Interface mutations in a minibinder designed against Bacteroides lactoylglutathione lyase

The target is lactoylglutathione lyase from Bacteroides, possibly a single domain of it: MLENARFHHIGFAVNDIEKVKPEYVAGGYVVSETVIEPIQKVYVAYACREGFPTVELLQPLDETSPIVKILAKNGPTPYHICYAVDDIDEAMQELRARKFMPLAKPIPGHGLDDALMVFMFKKNVGLVQLAQIKE

The starting design is a minibinder of 65 residues: MVKLYMVDVEYVVEAFISDGYGDMSDEELAEEITELILEVQDLYPGDPAYKEVYDLVVEEIKAQQ

Predicted starting complex, target first:
Amino acid sequence: MLENARFHHIGFAVNDIEKVKPEYVAGGYVVSETVIEPIQKVYVAYACREGFPTVELLQPLDETSPIVKILAKNGPTPYHICYAVDDIDEAMQELRARKFMPLAKPIPGHGLDDALMVFMFKKNVGLVQLAQIKE
Amino acid sequence: MVKLYMVDVEYVVEAFISDGYGDMSDEELAEEITELILEVQDLYPGDPAYKEVYDLVVEEIKAQQ
Repeated sequence: MLENARFHHIGFAVNDIEKVKPEYVAGGYVVSETVIEPIQKVYVAYACREGFPTVELLQPLDETSPIVKILAKNGPTPYHICYAVDDIDEAMQELRARKFMPLAKPIPGHGLDDALMVFMFKKNVGLVQLAQIKE
Repeated sequence: MVKLYMVDVEYVVEAFISDGYGDMSDEELAEEITELILEVQDLYPGDPAYKEVYDLVVEEIKAQQ
């Protein structure tokens, strides 16, 4: 799956980013300022530590957020992995050949300098995110 | 009106039709797409929204024919 993709981040749903940030800082992470992703209806912050997977902390913007139900069912939890790819259309075609389906048109992610992002889903396998970030 | 998280039904239906669905009837295609959408929404058969999602998918399949 995705022969030229690179790991980008783990998406981790939380109830309150500001309450979570201090634990990541104590663990040696540098945590970004929180920004709004209005299309995805979340607040996001990126926790980074050299040699460790980047964690995207996501908090619901409001009750319409797609992660409200995830949090209600599971509490704070990882729920997706994002792969960085050079060409999002090519990567989508690779995954579609494996029967992953795009859930919506690719959109810019403000927290990733407007890099195009898309969620892909395969029944009984789950959710994968792609972000167009050229090396 | 059905509220769906993360899913653009028109885009999903277009992707399925573009990839081809073999010998499936339109009803079978609608069920397949509905089940995918339900799994994304973490909904179960018997939830009040099942029929609403199915009807929305059927309408979109017809619109793309």

The site centres on a hydrophobic patch formed by target M101, P102, L103 and A104 in a loop and F121 in a strand. Around it lie the target's basic residues K69, K73, R96, K105 and K123. The starting binder covers this surface with its N-terminal loop, two helices and the loop after helix 2, placing hydrophobic side chains on the patch and acidic ones at its rim. Every structure and outcome described here is a computational prediction, and binding has not been measured.

Each variant carries mutations in the binder and is compared with the baseline, the best design up to that point. Its mutations are carried forward only if it becomes the new baseline.

1. K3->L + M6->G gives a predicted gain over the starting design and becomes the baseline. Both positions lie in the binder's N-terminal loop. K3 has no lasting partner, whereas leucine rests against target I39. Glycine gives up the packing of M6 on target P66, L103, F119 and L127, only grazing the first two. Binder Y5 and Q41 also lose contacts, but binder M1 settles onto target A104, K105 and I107. A hydrophobic anchor and a flexible glycine may together let the N-terminus lie along the target.

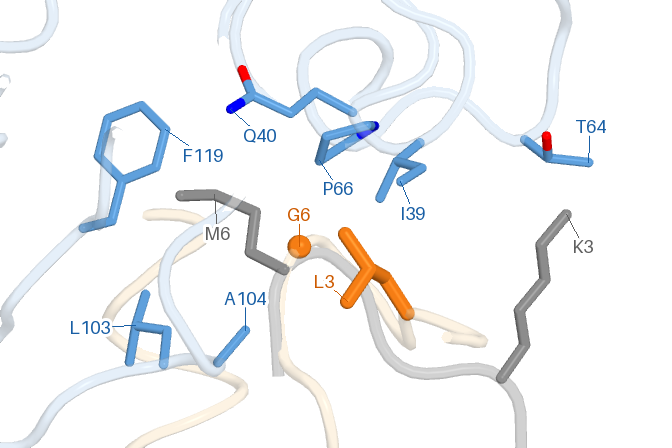
K3->L + M6->G near target I39, P66, L103 and F119, with old side chains in gray, new ones in orange and target residues in blue. Each close-up shows one of several predicted models, with close polar atoms joined by dashes; the description keeps to bonds found in a majority of the models.

2. L3->K + L36->Y underperforms in silico. In helix 2, tyrosine keeps the leucine's contacts with target M101 and F121 and adds hydrogen bonds to the backbone of target M101 and P102, while the binder shifts on the site. With lysine restored at position 3, the contact with target I39 disappears and binder M1 lets go. The loss at the N-terminus may outweigh the new bonds, although the tyrosine could carry its own cost.

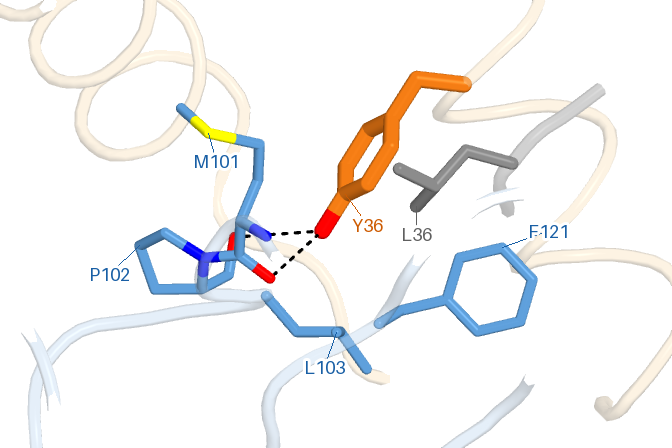
L36->Y beside target M101, P102, L103 and F121.

3. L3->V + F16->E is expected to be a weaker binder than the baseline. Valine, shorter than leucine, fails to hold target I39, and binder M1 again loses its packing. In helix 1, E16 still touches target M101, but sets a carboxylate where an aromatic ring met a nonpolar side chain. Either change could account for the result.

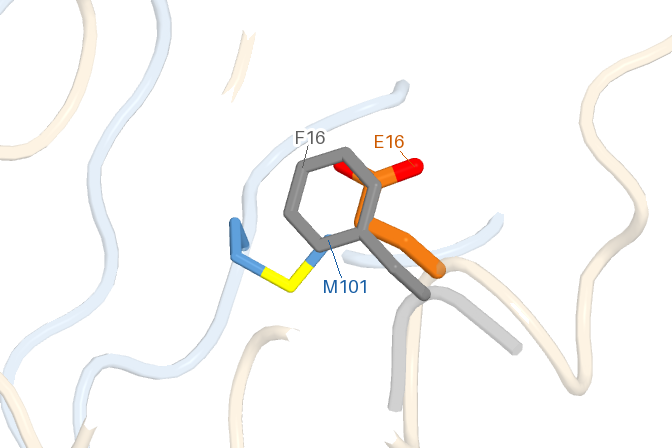
F16->E next to target M101.

4. S18->E + L36->F outperforms the baseline in silico, and both mutations are kept. S18 in helix 1 only brushes target R96, whereas the longer, charged glutamate forms a salt bridge with it. F36 retains target M101 and F121 and also reaches L103, and binder D19 gains a contact with target M101. Charge pairing at the rim and fuller coverage of the patch are both plausible contributors.

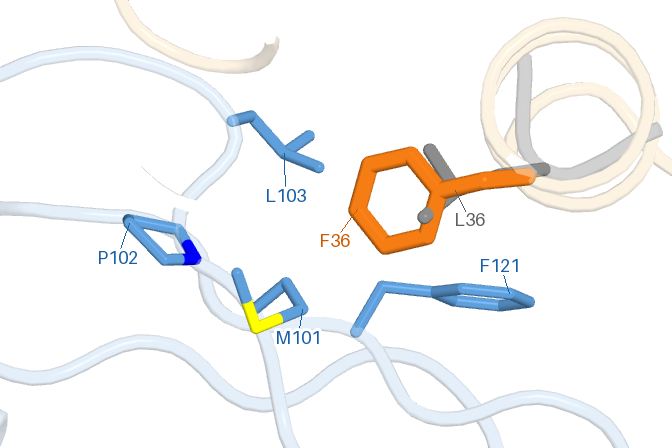
L36->F among target M101, P102, L103 and F121.

5. G6->W + A15->Y brings a large predicted loss. Tryptophan lies against target P66 and F119, as the original methionine did, and binder Y5 gains target T64 and P66, but binder M1 leaves its site. In helix 1, Y15 contacts target R96 and P102 without the backbone hydrogen bond that A15 makes to that arginine. Since M1 lacks its contacts with either methionine or tryptophan at position 6, bulk there may disturb the path of the loop.

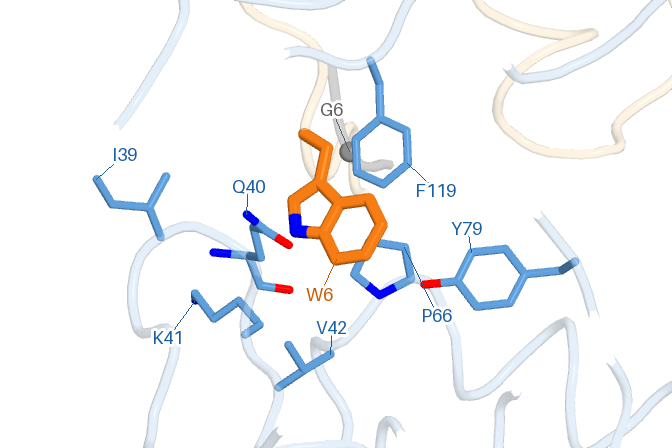
G6->W with surrounding target residues, including I39, P66, Y79 and F119.

6. Y11->M + Q41->I is expected to hurt severely, and the binder can no longer be placed reliably on the target. In the baseline, Y11 of helix 1 spans target P102, A104 and K105, while Q41 at the end of helix 2 only skims target P66 and K69. Removal of the broad aromatic ring is therefore the likelier cause, but there are no trustworthy new contacts to confirm this.

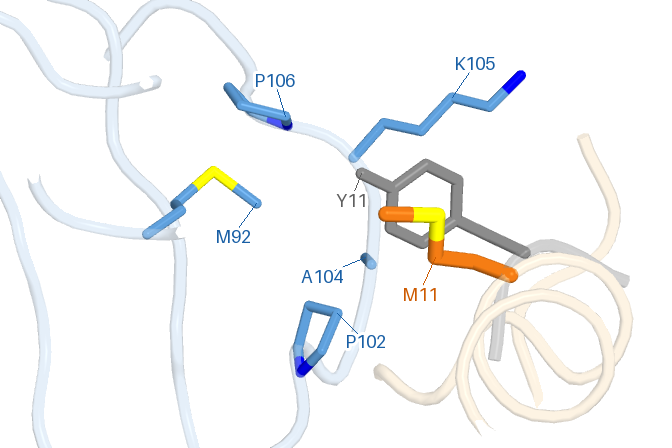
Y11->M near target P102, A104, K105 and P106.

7. F16->Y + D42->N leaves the prediction essentially unchanged, so the baseline stands. Y16 meets target M101 as phenylalanine does. In the loop after helix 2, N42 keeps the backbone hydrogen bond to target K73 but loses the salt bridge, and binder D19 moves off target M101. Unless the two mutations offset each other, this suggests that position 16 tolerates a hydroxyl and that the charge at position 42 is dispensable.

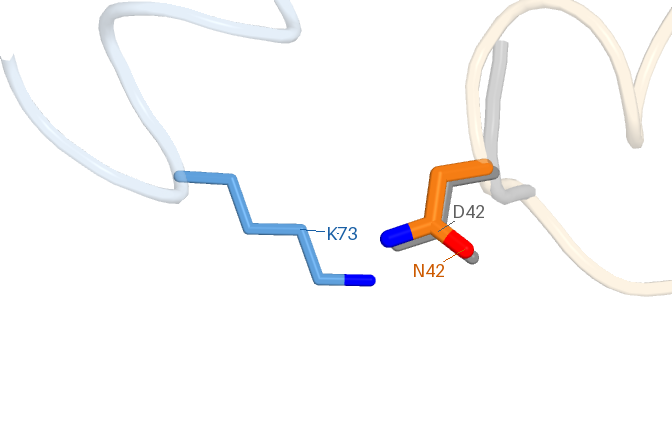
D42->N beside target K73.

8. V12->L + E32->F is expected to be a stronger binder and replaces the baseline. The contacts do not explain why. V12 in helix 1 sits against target L103, whereas L12 makes only glancing contact with target M101 and P102, and position 32 in helix 2 has no stable target partner before or after. Leucine favors helices more than valine does, so an effect within the binder is possible.

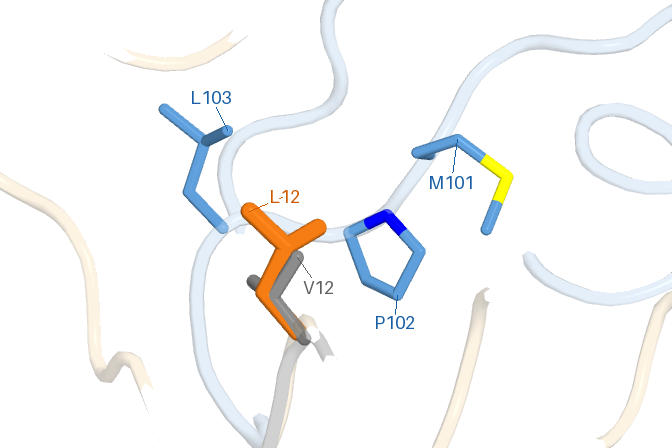
V12->L near target M101, P102 and L103.

9. D8->M + D19->P underperforms by a wide margin in silico and yields no dependable arrangement of the complex. In the baseline, binder D8 forms a backbone-to-backbone hydrogen bond with target L103 and touches A104, while binder D19 pairs with target R96. Proline cannot form that salt bridge and, lacking an amide hydrogen, may distort helix 1. Aspartate at position 8 may also help shape the loop leading into that helix.

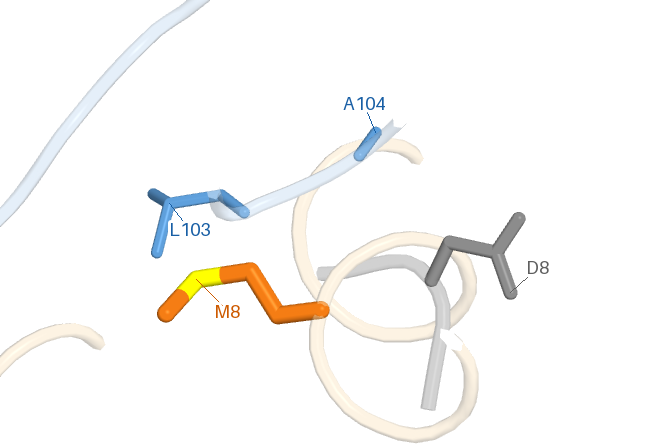
D8->M beside target L103 and A104, with the variant superimposed on the baseline's pose.

10. With D19->N + F36->Y, the predicted loss is large. N19 replaces the salt bridge to target R96 with a hydrogen bond and touches target M101. Y36 hydrogen-bonds to the backbone of target M101 and F121 and reaches K123, but leaves L103. Binder F32, Q41 and D42 also gain contacts, to no net benefit. Both variants with Y36 fare poorly, which hints that a hydroxyl is costly to bury here, although the missing charge at position 19 may matter as much.

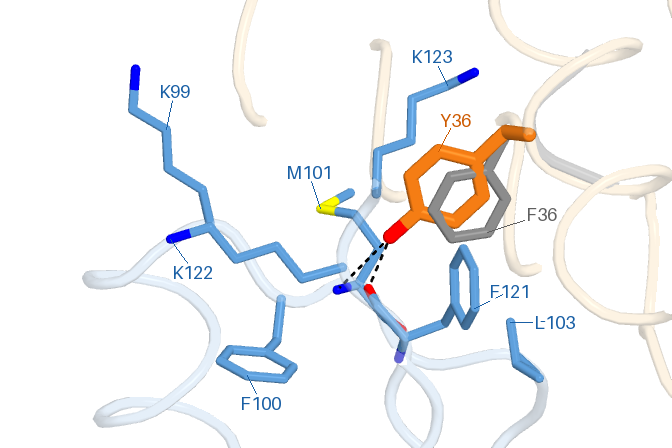
F36->Y among target residues including M101, L103, F121 and K123.

11. L3->Y + E18->R is expected to be a much weaker binder. Arginine at position 18 turns a salt bridge with target R96 into a close approach of two positive charges, which is probably repulsive. Y3 keeps target I39 and extends to A104, while binder M1 loses target A104, K105 and I107. The larger ring may be competing with M1 for the same surface.

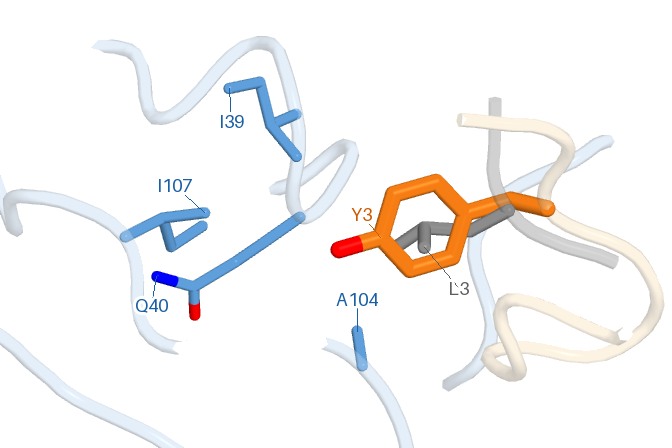
L3->Y near target I39, Q40, A104 and I107.

12. V40->L + Q41->N is expected to help, and the pair enters the baseline. Near the end of helix 2, L40 contacts the same target residues as valine, L103 and F121. N41 loses the glutamine's hydrogen bond to the backbone of target P66, and binder Y5 leaves target K69. In return, binder F36 reaches target K123, binder E39 bonds to the backbone of target N124, and binder D42 leans on target K73. Helix 2 may simply be seated better, though the credit cannot be divided between the mutations.

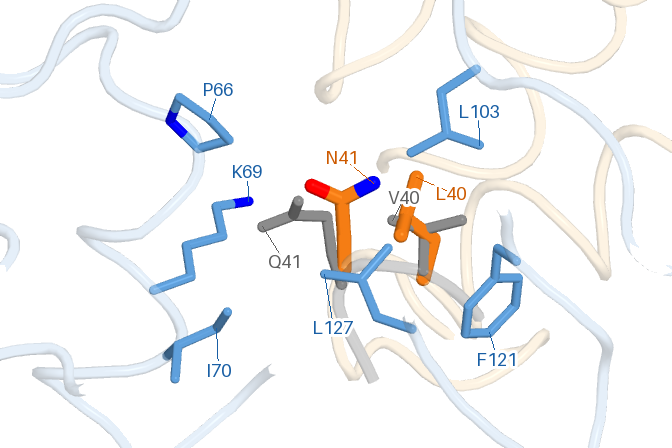
V40->L + Q41->N with target residues including P66, K69, L103 and F121.

13. L3->W + E39->D results in a predicted loss. In helix 2, aspartate preserves the packing with target F121 and K123 and the salt bridge to the latter, but loses the backbone of target N124, presumably because it is shorter. W3 behaves like Y3, covering target I39 and A104 as binder M1 detaches. This again suggests that a large ring at position 3 crowds the N-terminus.

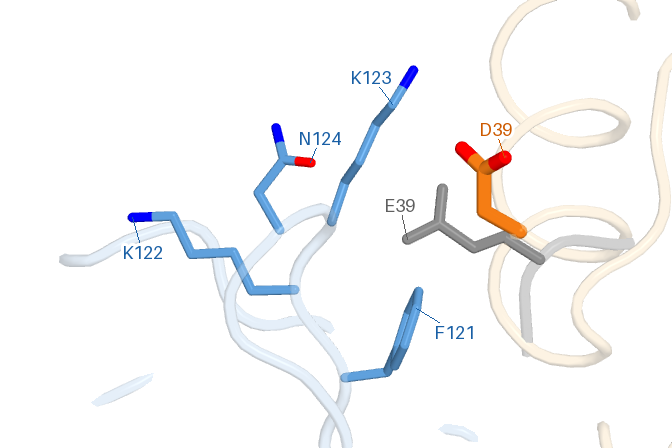
E39->D beside target F121, K122, K123 and N124.

14. D8->L + F36->I is expected to hurt greatly, and no reliable binding mode emerges. Isoleucine is smaller and branches close to the backbone, so it may fail to cover target M101, L103, F121 and K123 as F36 does. However, both variants that replace binder D8 with a hydrophobic residue lose a defined complex. The aspartate side chain may thus matter even though its hydrogen bond to target L103 comes from the backbone.

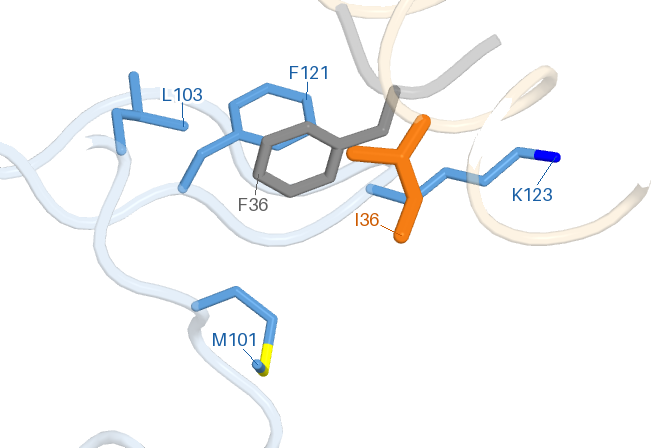
F36->I among target M101, L103, F121 and K123.

15. V7->A + F36->M underperforms the baseline in silico. V7 in the N-terminal loop rests on target L103, which alanine scarcely reaches. M36 keeps target M101 and F121 but loses L103 and K123. The salt bridge to target K123 passes from binder E39 to E35, and binder L3 slips off target I39. Both mutations thin the packing around target L103, a likely source of the decline.

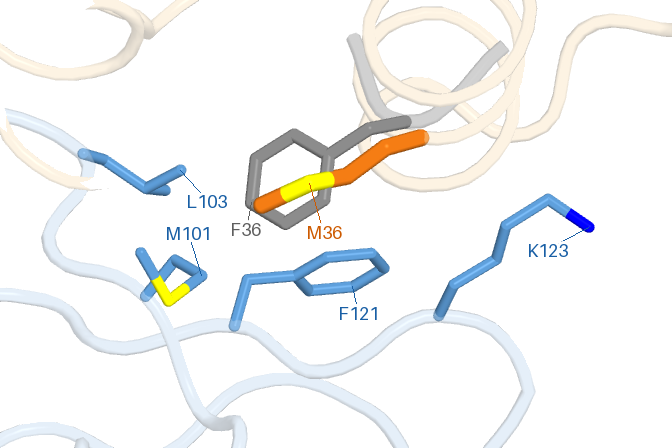
F36->M with target M101, L103, F121 and K123.

16. For L3->P + F16->L, the design is expected to be a far weaker binder. Proline loses target I39 and restricts the loop's backbone, and binder M1 parts from target K105. L16 still meets target M101 and binder L12 gains packing, but binder A15 loses target P102 and binder E18 loses its salt bridge to target R96. The smaller side chain at position 16 may let helix 1 settle differently, compounding the change in the loop.

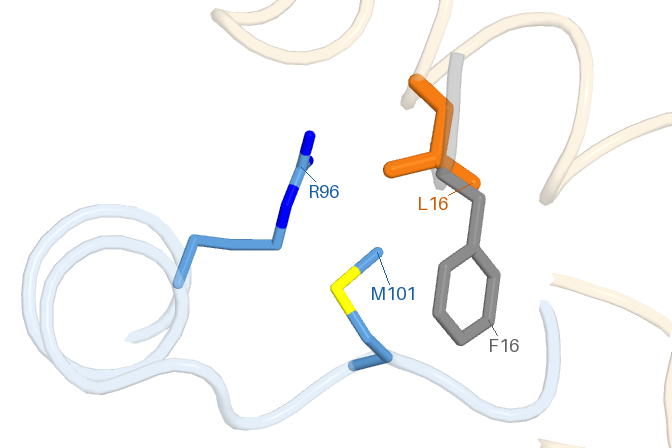
F16->L near target R96 and M101.

17. L12->I + D42->L gives a predicted loss. I12 recovers the contact with target L103 that valine made, yet neither of these beta-branched residues belongs to the favored side of its comparison, consistent with a helical preference for leucine. L42 trades the salt bridge to target K73 for a backbone hydrogen bond and lies against target I70 and K73. Because the N42 variant is tolerated, loss of charge alone is an unlikely explanation, and a polar residue may simply suit this edge better.

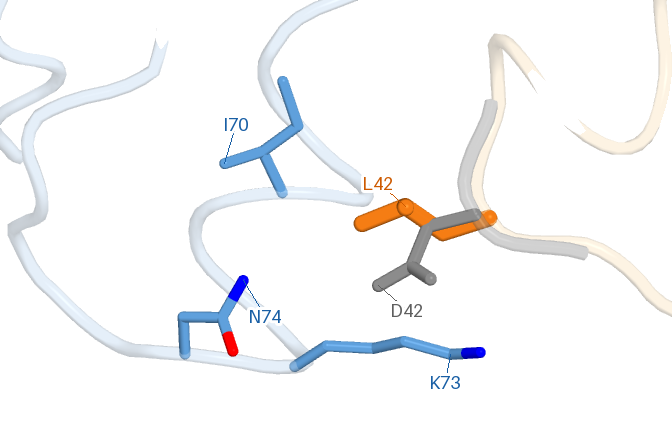
D42->L beside target I70, K73 and N74.

The best design is variant 12, which far outperforms the starting design in silico and has a confidently predicted interface. It carries K3->L + M6->G + V12->L + S18->E + E32->F + L36->F + V40->L + Q41->N.

Its sequence is: MVLLYGVDVEYLVEAFIEDGYGDMSDEELAEFITEFILELNDLYPGDPAYKEVYDLVVEEIKAQQ

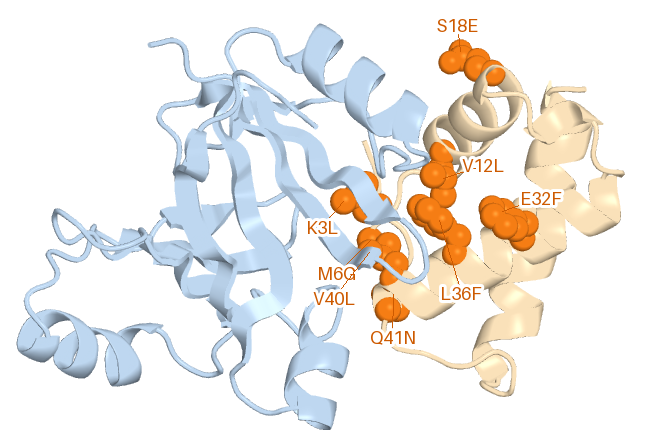
The final complex, with the target in pale blue, the binder in pale orange and the side chains that differ from the start as orange spheres.

Since all mutations come in pairs, preferences at single positions remain inferences. The predictions favor close hydrophobic coverage of target M101 to A104 and F121, supplied by binder V7, aromatic rings at 11 and 16, phenylalanine at 36 and leucine at 40. They also favor binder L3 with G6, which accompanies the packing of M1 along the target, and retention of binder D8 with its backbone bond to target L103. At the rim, they favor acids at binder positions 18 and 19 for target R96, glutamate at 39 for target K123 and N124, and a polar residue at 42 for target K73. In the binder, they disfavor large rings at 3, 6 and 15, tyrosine or smaller side chains at 36, hydrophobic replacements of D8, proline at 3 or 19, and positive charge facing target R96.